The starting design was an 81-residue minibinder that laid its first helix across a winged helix-turn-helix transcriptional regulator from Paracoccaceae, with a following loop and strand extending the contact.

Target: MAPDGQNADREETASADRRSPVPPIDRSCAPAASPEAMALEARQAADFLKAMGHEGRLLMLYHLCERDHTVTELEQLIMSRQAAVSQQLARLRHEKLVTTRRDGNQIIYSLADGRVREMVTVIQRLFRLP

Starting binder: MITLRIRKDGSELTLTARVRRRNSDEYVDFTKTTERADGRPFTEDDVYFAETDFVEFLFSLADDGEFEDFDPDDVEIIWED

Predicted structure:
Amino acid sequence: MAPDGQNADREETASADRRSPVPPIDRSCAPAASPEAMALEARQAADFLKAMGHEGRLLMLYHLCERDHTVTELEQLIMSRQAAVSQQLARLRHEKLVTTRRDGNQIIYSLADGRVREMVTVIQRLFRLP
Amino acid sequence: MITLRIRKDGSELTLTARVRRRNSDEYVDFTKTTERADGRPFTEDDVYFAETDFVEFLFSLADDGEFEDFDPDDVEIIWED
């Protein structure tokens, strides 16, 4: 059980925008339950970061953060890239950053969970060009 | 480098890849055949999904430690007729 940082922060207003603002950096560094838990957490986080650490994959995650897409839509959105979309999506799905569902004749890709959405949102905001 | 060979024959897709065993010069061929249960032609999305599913299977082989891992950028797709 990790305690939350308790120092004064601004109360977040309820947002109608599905894309949240960049959250404040939590400087409390809540401790892991054990050294073994810390090691496992670090490995999982490293795998997560490695999966995101590619321009083409990150670009696809940016688009998926805005809405769900088919493979064909993602290919069109990143057409100028050299990476094959199917192989990159295979890595993202394998590392559990995206999920799929069938909708009629289409297969729809989505961000896997809120953790992924938070990280993508933060990265996009931190590297936002003027 | 992984070469992914794809053959589409009506409502059937056959995907084949040759992967190397870890710490070895031995290669093994893996083949997966996918067929539309209703006999309808594969859509472009269906083909992409089959590719993605097969490559994910290849990643799972690397996770088990028996076969070498690879980078998605090092996958080359060859269509066979």

Every structure and outcome described here came from computer prediction, and none was measured in a lab.

Along the binder's helix, Tyr48 met target Val71 and Glu75, Phe49 lay against target Arg93, Thr100 and Ile107, and Thr52, Val55, Glu56 and Phe59 followed a target helix from Leu89 to His94. In the binder's loop, Asp69, Phe70, Pro72 and Asp73 gathered around target His54, Gln87, Gln88 and Arg91. Each round tried one or more replacements on the best binder so far, which I'll call the working design.

Round 1 tried D46E, and the model estimated that it did not change binding. Asp46, in the binder's helix, had formed a salt bridge with target Arg102, whereas the longer glutamate only grazed it. That suggested the bridge contributed little. Asp46 stayed.

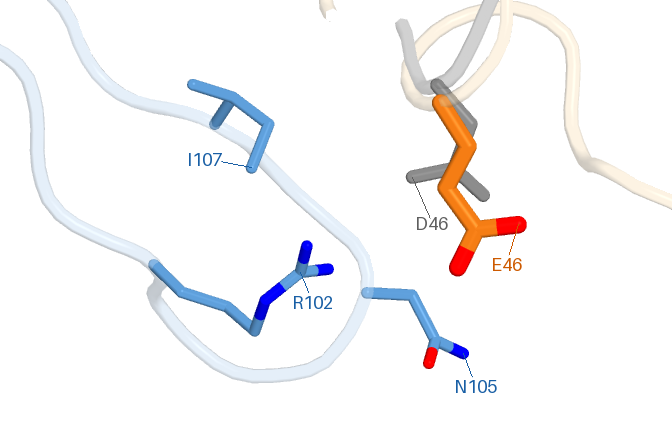
D46E with target Arg102, Asn105 and Ile107, showing the old side chain in gray, the new one in orange and the target's residues in blue. Throughout, dashed lines are the polar contacts of just the one model drawn; the text goes by what most predictions agree on, which may be fewer bonds.

In round 2, the I77V variant was predicted to gain affinity, and it became the working design. On the binder's fourth strand, both side chains only brushed target Gln87. Elsewhere, binder Glu51 switched its hydrogen bond from target Ser86 to Gln87. Removing a methyl group may have let the binder settle differently, but the local contacts offered no clear reason.

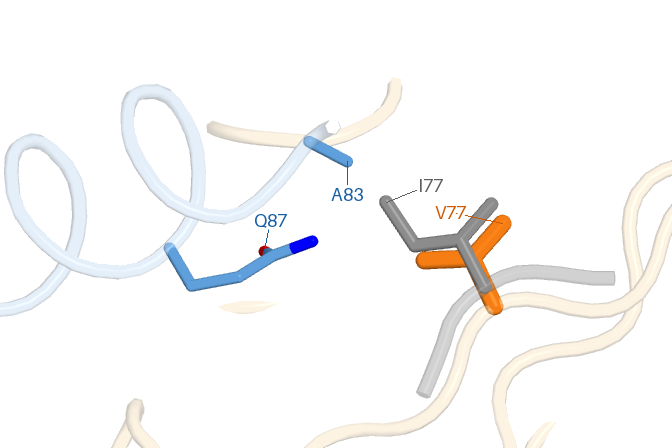
I77V beside target Ala83 and Gln87.

Following R40T in round 3, the binder was expected to bind as strongly as before. Neither arginine nor threonine made lasting contact with the target from this loop, which probably explained why losing the charge made no difference. Arg40 was retained.

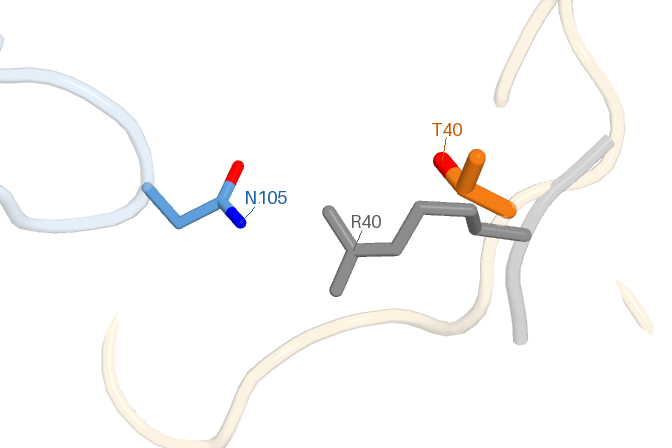
R40T shown with target Asn105.

With D73H in round 4, the computed affinity fell. Like the aspartate, histidine in this binder loop hydrogen-bonded to target His54 and Gln88 and rested against His54. Binder Phe49 and Val55 even picked up packing on target Thr100 and Gln87, respectively. The contacts did not explain the loss, although a small, negative side chain may have been the better partner for His54. Asp73 stayed.

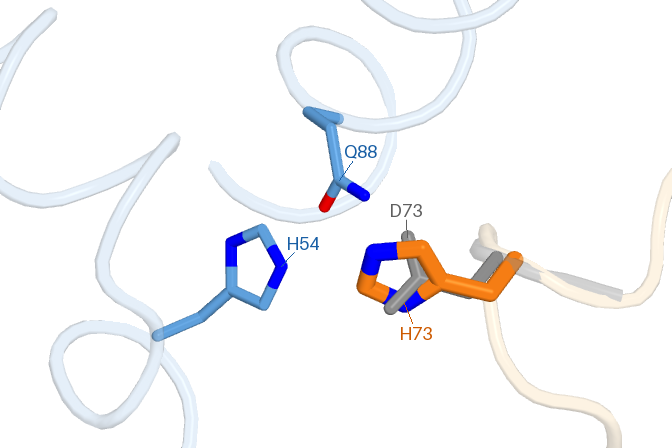
D73H next to target His54 and Gln88.

Once V75E was made in round 5, the binder was predicted to grip the target far more loosely than the working design. Val75, on the fourth strand, had packed against target Gln87, and with glutamate there the binder could not be placed reliably. A flexible, charged group was presumably a poor substitute for a compact, strand-favoring one, and the replacement was dropped.

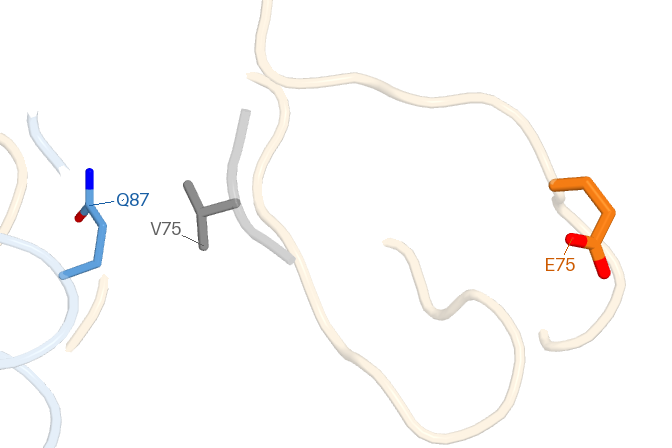
V75E near target Gln87, with the variant laid onto the earlier design's pose.

For the binder carrying F49I, T52L and P72L in round 6, the modelled association was strongly disfavored relative to the working design. Phe49 had touched target Ile107. Thr52 had hydrogen-bonded to the backbone of target Ser86 while packing on Leu89 and Ala90, and Pro72 had nestled against target Gln87, Gln88 and Arg91. No dependable arrangement emerged for the variant. Leucine lacked threonine's hydroxyl and proline's rigidity, but no single replacement could be blamed, and none was kept.

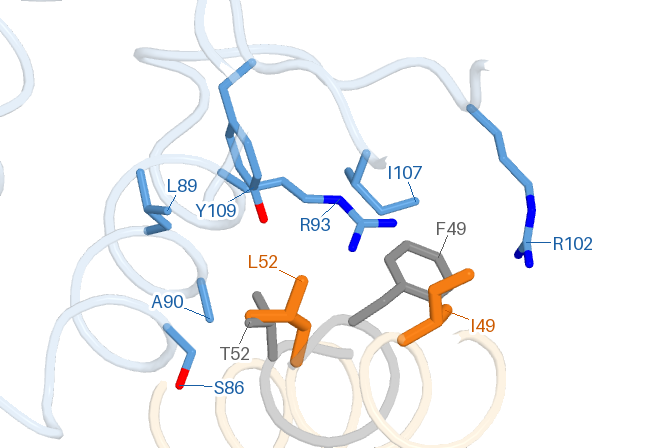
T52L and F49I with target Ser86, Leu89, Ala90, Arg93 and Ile107.

Round 7 tried F59W, which the model estimated to diminish binding. Tryptophan covered the same target residues as phenylalanine: Ala90, Arg91 and His94. Farther along the binder's helix, however, Tyr48 lost its hydrogen bond to target Glu75, and Glu51 and Thr52 lost contacts with target Ser86, while binder Glu56 gained packing on Ala90. The larger ring may have nudged the helix out of position. Phe59 stayed.

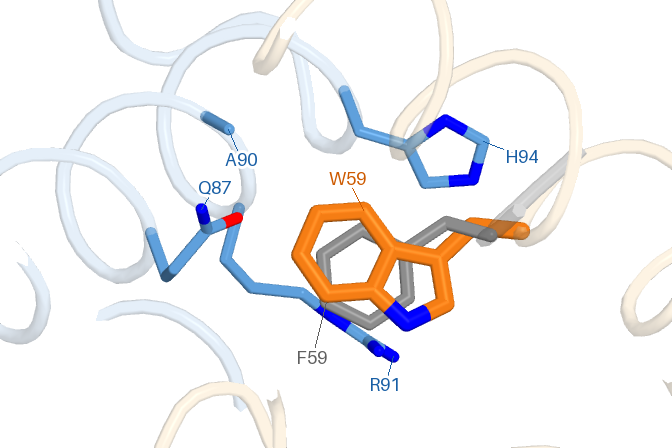
F59W among target Gln87, Ala90, Arg91 and His94.

In round 8, the P72N variant was predicted to lose much of its affinity and was discarded. Proline's packing against target Gln87, Gln88 and Arg91 gave way to a complex too uncertain to interpret. Its ring probably both stiffened the binder's loop and supplied a small nonpolar surface, and asparagine offered neither feature.

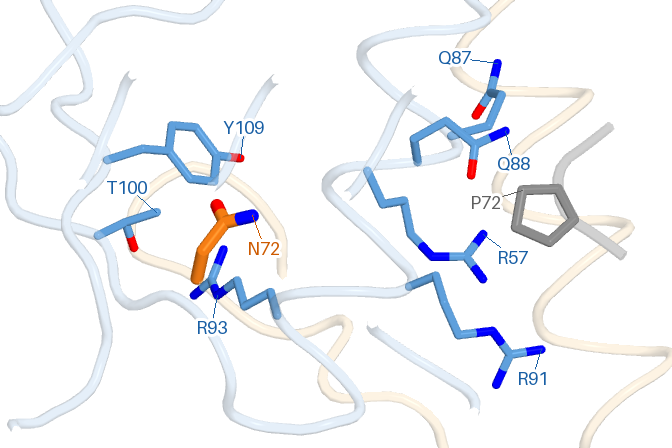
P72N overlaid on the earlier design's pose, with target residues including Gln87, Gln88 and Arg91.

Following E51F in round 9, the binder was expected to bind more weakly. Glu51, on its helix, had leaned on target Ser86 and hydrogen-bonded to Gln87. Phenylalanine packed against both but made no hydrogen bond. A bulky, greasy ring seemed ill suited to this polar patch, and Glu51 remained.

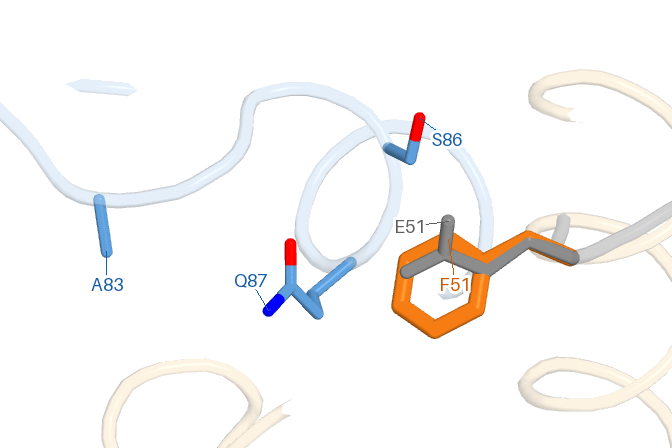
E51F alongside target Ala83, Ser86 and Gln87.

With E56M in round 10, the predicted affinity dropped. Binder Glu56 had packed against target Arg93 and His94 and formed a salt bridge with the arginine. Methionine lay against target Ala90 and Arg93, and that neutral packing apparently could not make up for the lost charge pair and His94 contact. Glu56 was kept.

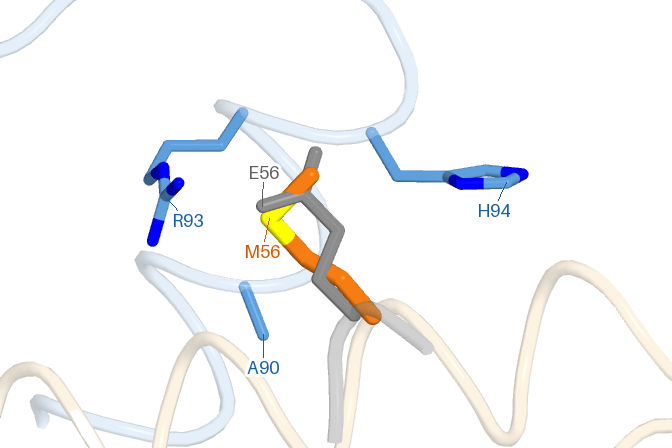
E56M facing target Ala90, Arg93 and His94.

Once F59A was made in round 11, the modelled grip was far looser than the working design's. The phenyl ring had covered target Ala90, Arg91 and His94, and without it the model found no convincing binding position. Together with the tryptophan result, this suggested a site that needed substantial packing but had limited room. Phe59 stayed again.

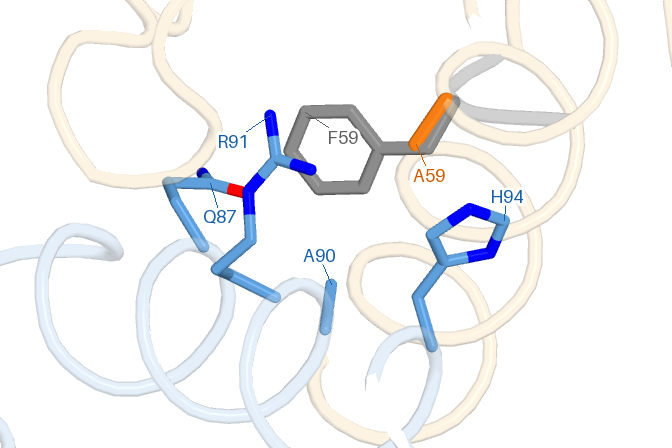
F59A superimposed on the earlier design's pose, with target Gln87, Ala90, Arg91 and His94.

For the binder carrying P72R in round 12, association was predicted to be strongly disfavored. Where proline had fitted against target Gln87, Gln88 and Arg91, arginine left no trustworthy structure to inspect. Losing the ring was again a plausible cause, perhaps compounded by a positive charge near target Arg91. The working design was unchanged.

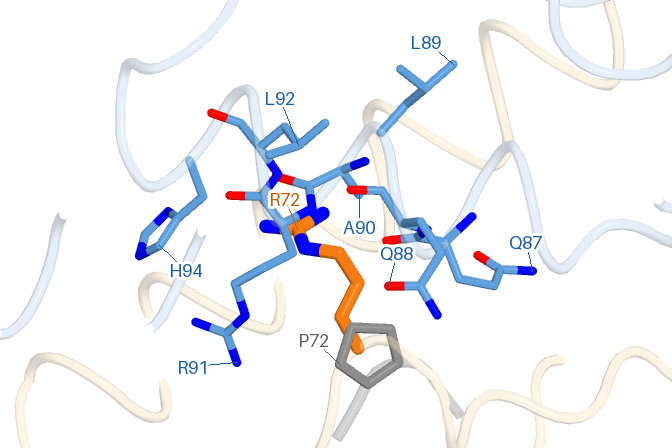
P72R placed on the earlier design's pose, with target Gln87 through Leu92 and His94.

Round 13 tried D46A, and the model estimated that it weakened binding. By this stage binder Asp46 had no persistent target contact, and alanine had none either, so the contacts gave no explanation. Since glutamate had been tolerated, a negative charge near the start of the helix may have helped indirectly. Asp46 stayed.

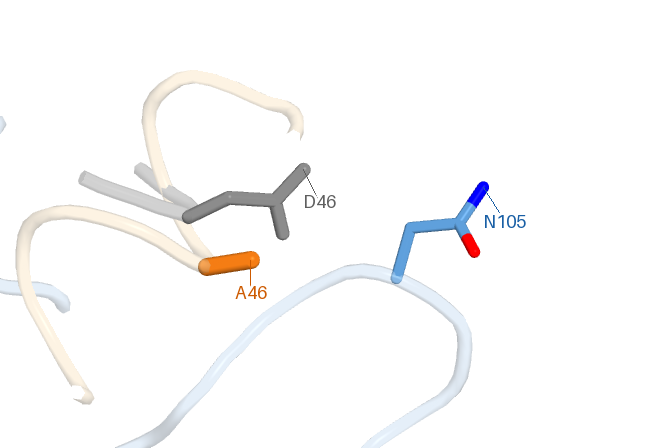
D46A shown with target Asn105.

In round 14, the F49E variant was predicted to gain a great deal of affinity, and it became the working design. Just before this replacement, binder Phe49 had been packing only against target Ile107. Glutamate preserved that contact and added a salt bridge with target Arg93. The likely lesson was that a position which looked like a hydrophobic anchor was better used to pair with a nearby charge, with glutamate's methylene groups providing enough packing.

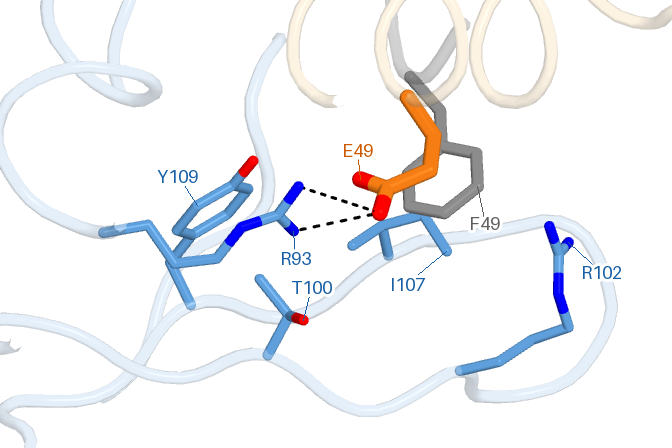
F49E with target Arg93, Thr100, Arg102, Ile107 and Tyr109.

Following D63K in round 15, the binder was computed to bind more weakly. Asp63, late in its helix, had hydrogen-bonded to target His94, which lysine scarcely touched. A carboxylate could accept a hydrogen bond from histidine where a charged amine could not, which plausibly accounted for the loss. Asp63 was retained.

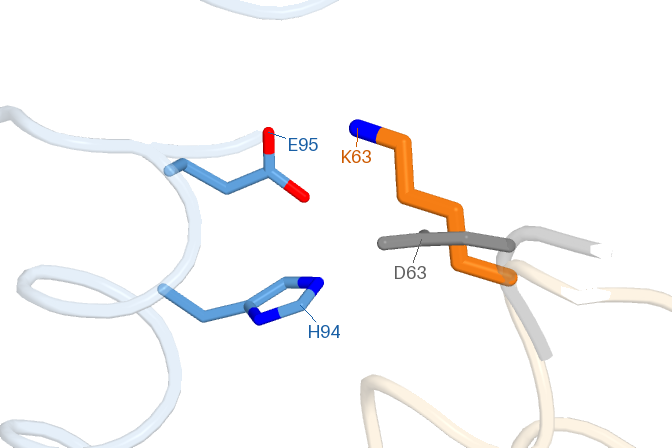
D63K near target His94 and Glu95.

With S60A, E66D and P72D in round 16, the predicted affinity fell sharply. Binder position 60 still only skimmed target His94, and loop position 66 still made no regular contact. Asp72 traded proline's packing for a salt bridge with target Arg57. Among other shifts, binder Asp73 lost its hydrogen bond to target Gln88, and binder Arg36 approached the like-charged target Arg102. Earlier rounds made the proline replacement the main suspect, though it was not isolated here. All three were dropped.

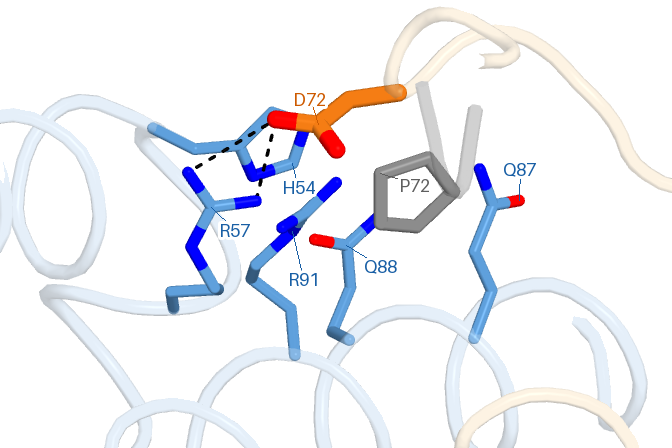
P72D with target His54, Arg57, Gln87, Gln88 and Arg91.

Once E56D was made in round 17, the binder was expected to hold the target far more loosely. Aspartate kept the salt bridge with target Arg93 but no longer packed against it, and its hydrogen bond went to target His94's side chain instead of the backbone. Charge alone was apparently insufficient, and glutamate's extra reach seemed to matter too. Glu56 stayed.

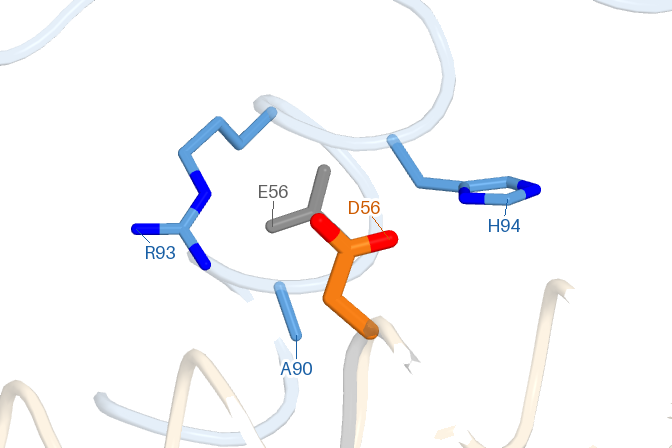
E56D beside target Ala90, Arg93 and His94.

For the binder carrying D45E, E51Q and S60K in round 18, the predicted association was favored over the working design, and all three helix replacements were kept. Glu45 hydrogen-bonded to target Thr72, which aspartate had by then only brushed. Gln51 still rested on target Ser86 but gave up the hydrogen bond to Gln87, and Lys60 packed against target His94, which serine had hardly reached. Longer side chains at 45 and 60 may have helped, but the credit could not be divided.

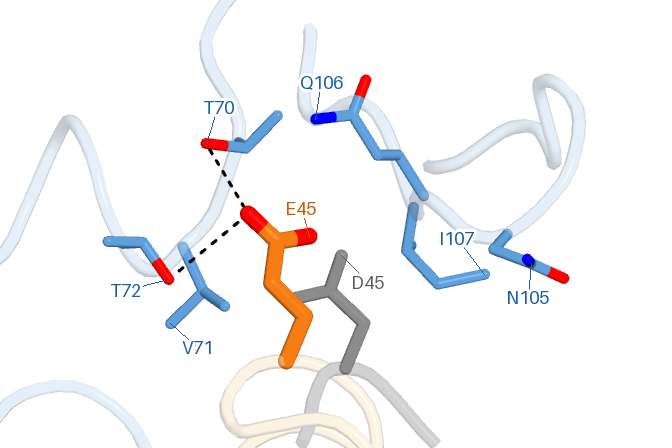
D45E with target Thr70, Val71, Thr72, Asn105, Gln106 and Ile107.

That variant was the best overall. It carried D45E, F49E, E51Q, S60K and I77V, had a confidently modelled interface, and was predicted to bind far better than the starting design.

Final binder: MITLRIRKDGSELTLTARVRRRNSDEYVDFTKTTERADGRPFTEEDVYEAQTDFVEFLFKLADDGEFEDFDPDDVEVIWED

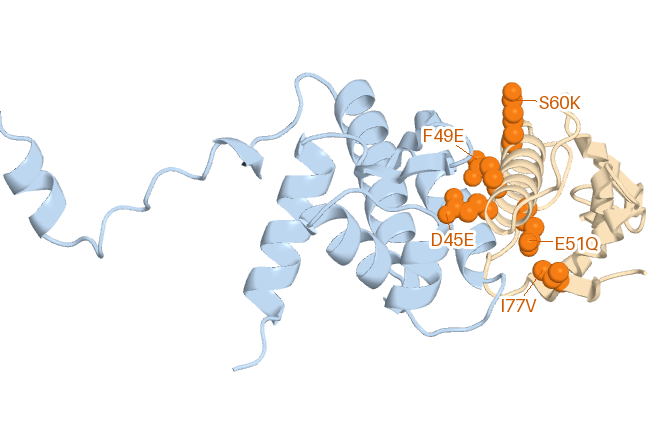
The whole final complex, with the target in pale blue, the binder in pale orange and the side chains that differ from the start as orange spheres.

Taken together, the predictions favored a binder helix that presented acidic side chains to target Arg93, which ended up paired with binder Glu49, Asp53 and Glu56. Glutamate at 49 gave the one large gain, and at 56 both its length and its charge seemed important. Binder position 59 did best with phenylalanine over target Ala90, Arg91 and His94, and position 63 with aspartate beside His94. Beyond the helix, the model preferred binder Pro72 against target Gln87, Gln88 and Arg91, Asp73 by target His54, and compact valines at 75 and 77. Binder Glu45, Gln51 and Lys60 were supported only as a set.

The predictions argued against replacing binder Pro72, since every variant that did so fared far worse. They also disfavored shrinking or enlarging Phe59, shortening Glu56, and placing alanine at 46, an aromatic ring at 51, lysine at 63, histidine at 73 or glutamate at 75. A salt bridge was no guarantee by itself, and the charge pairs that fared best also preserved the packing around them.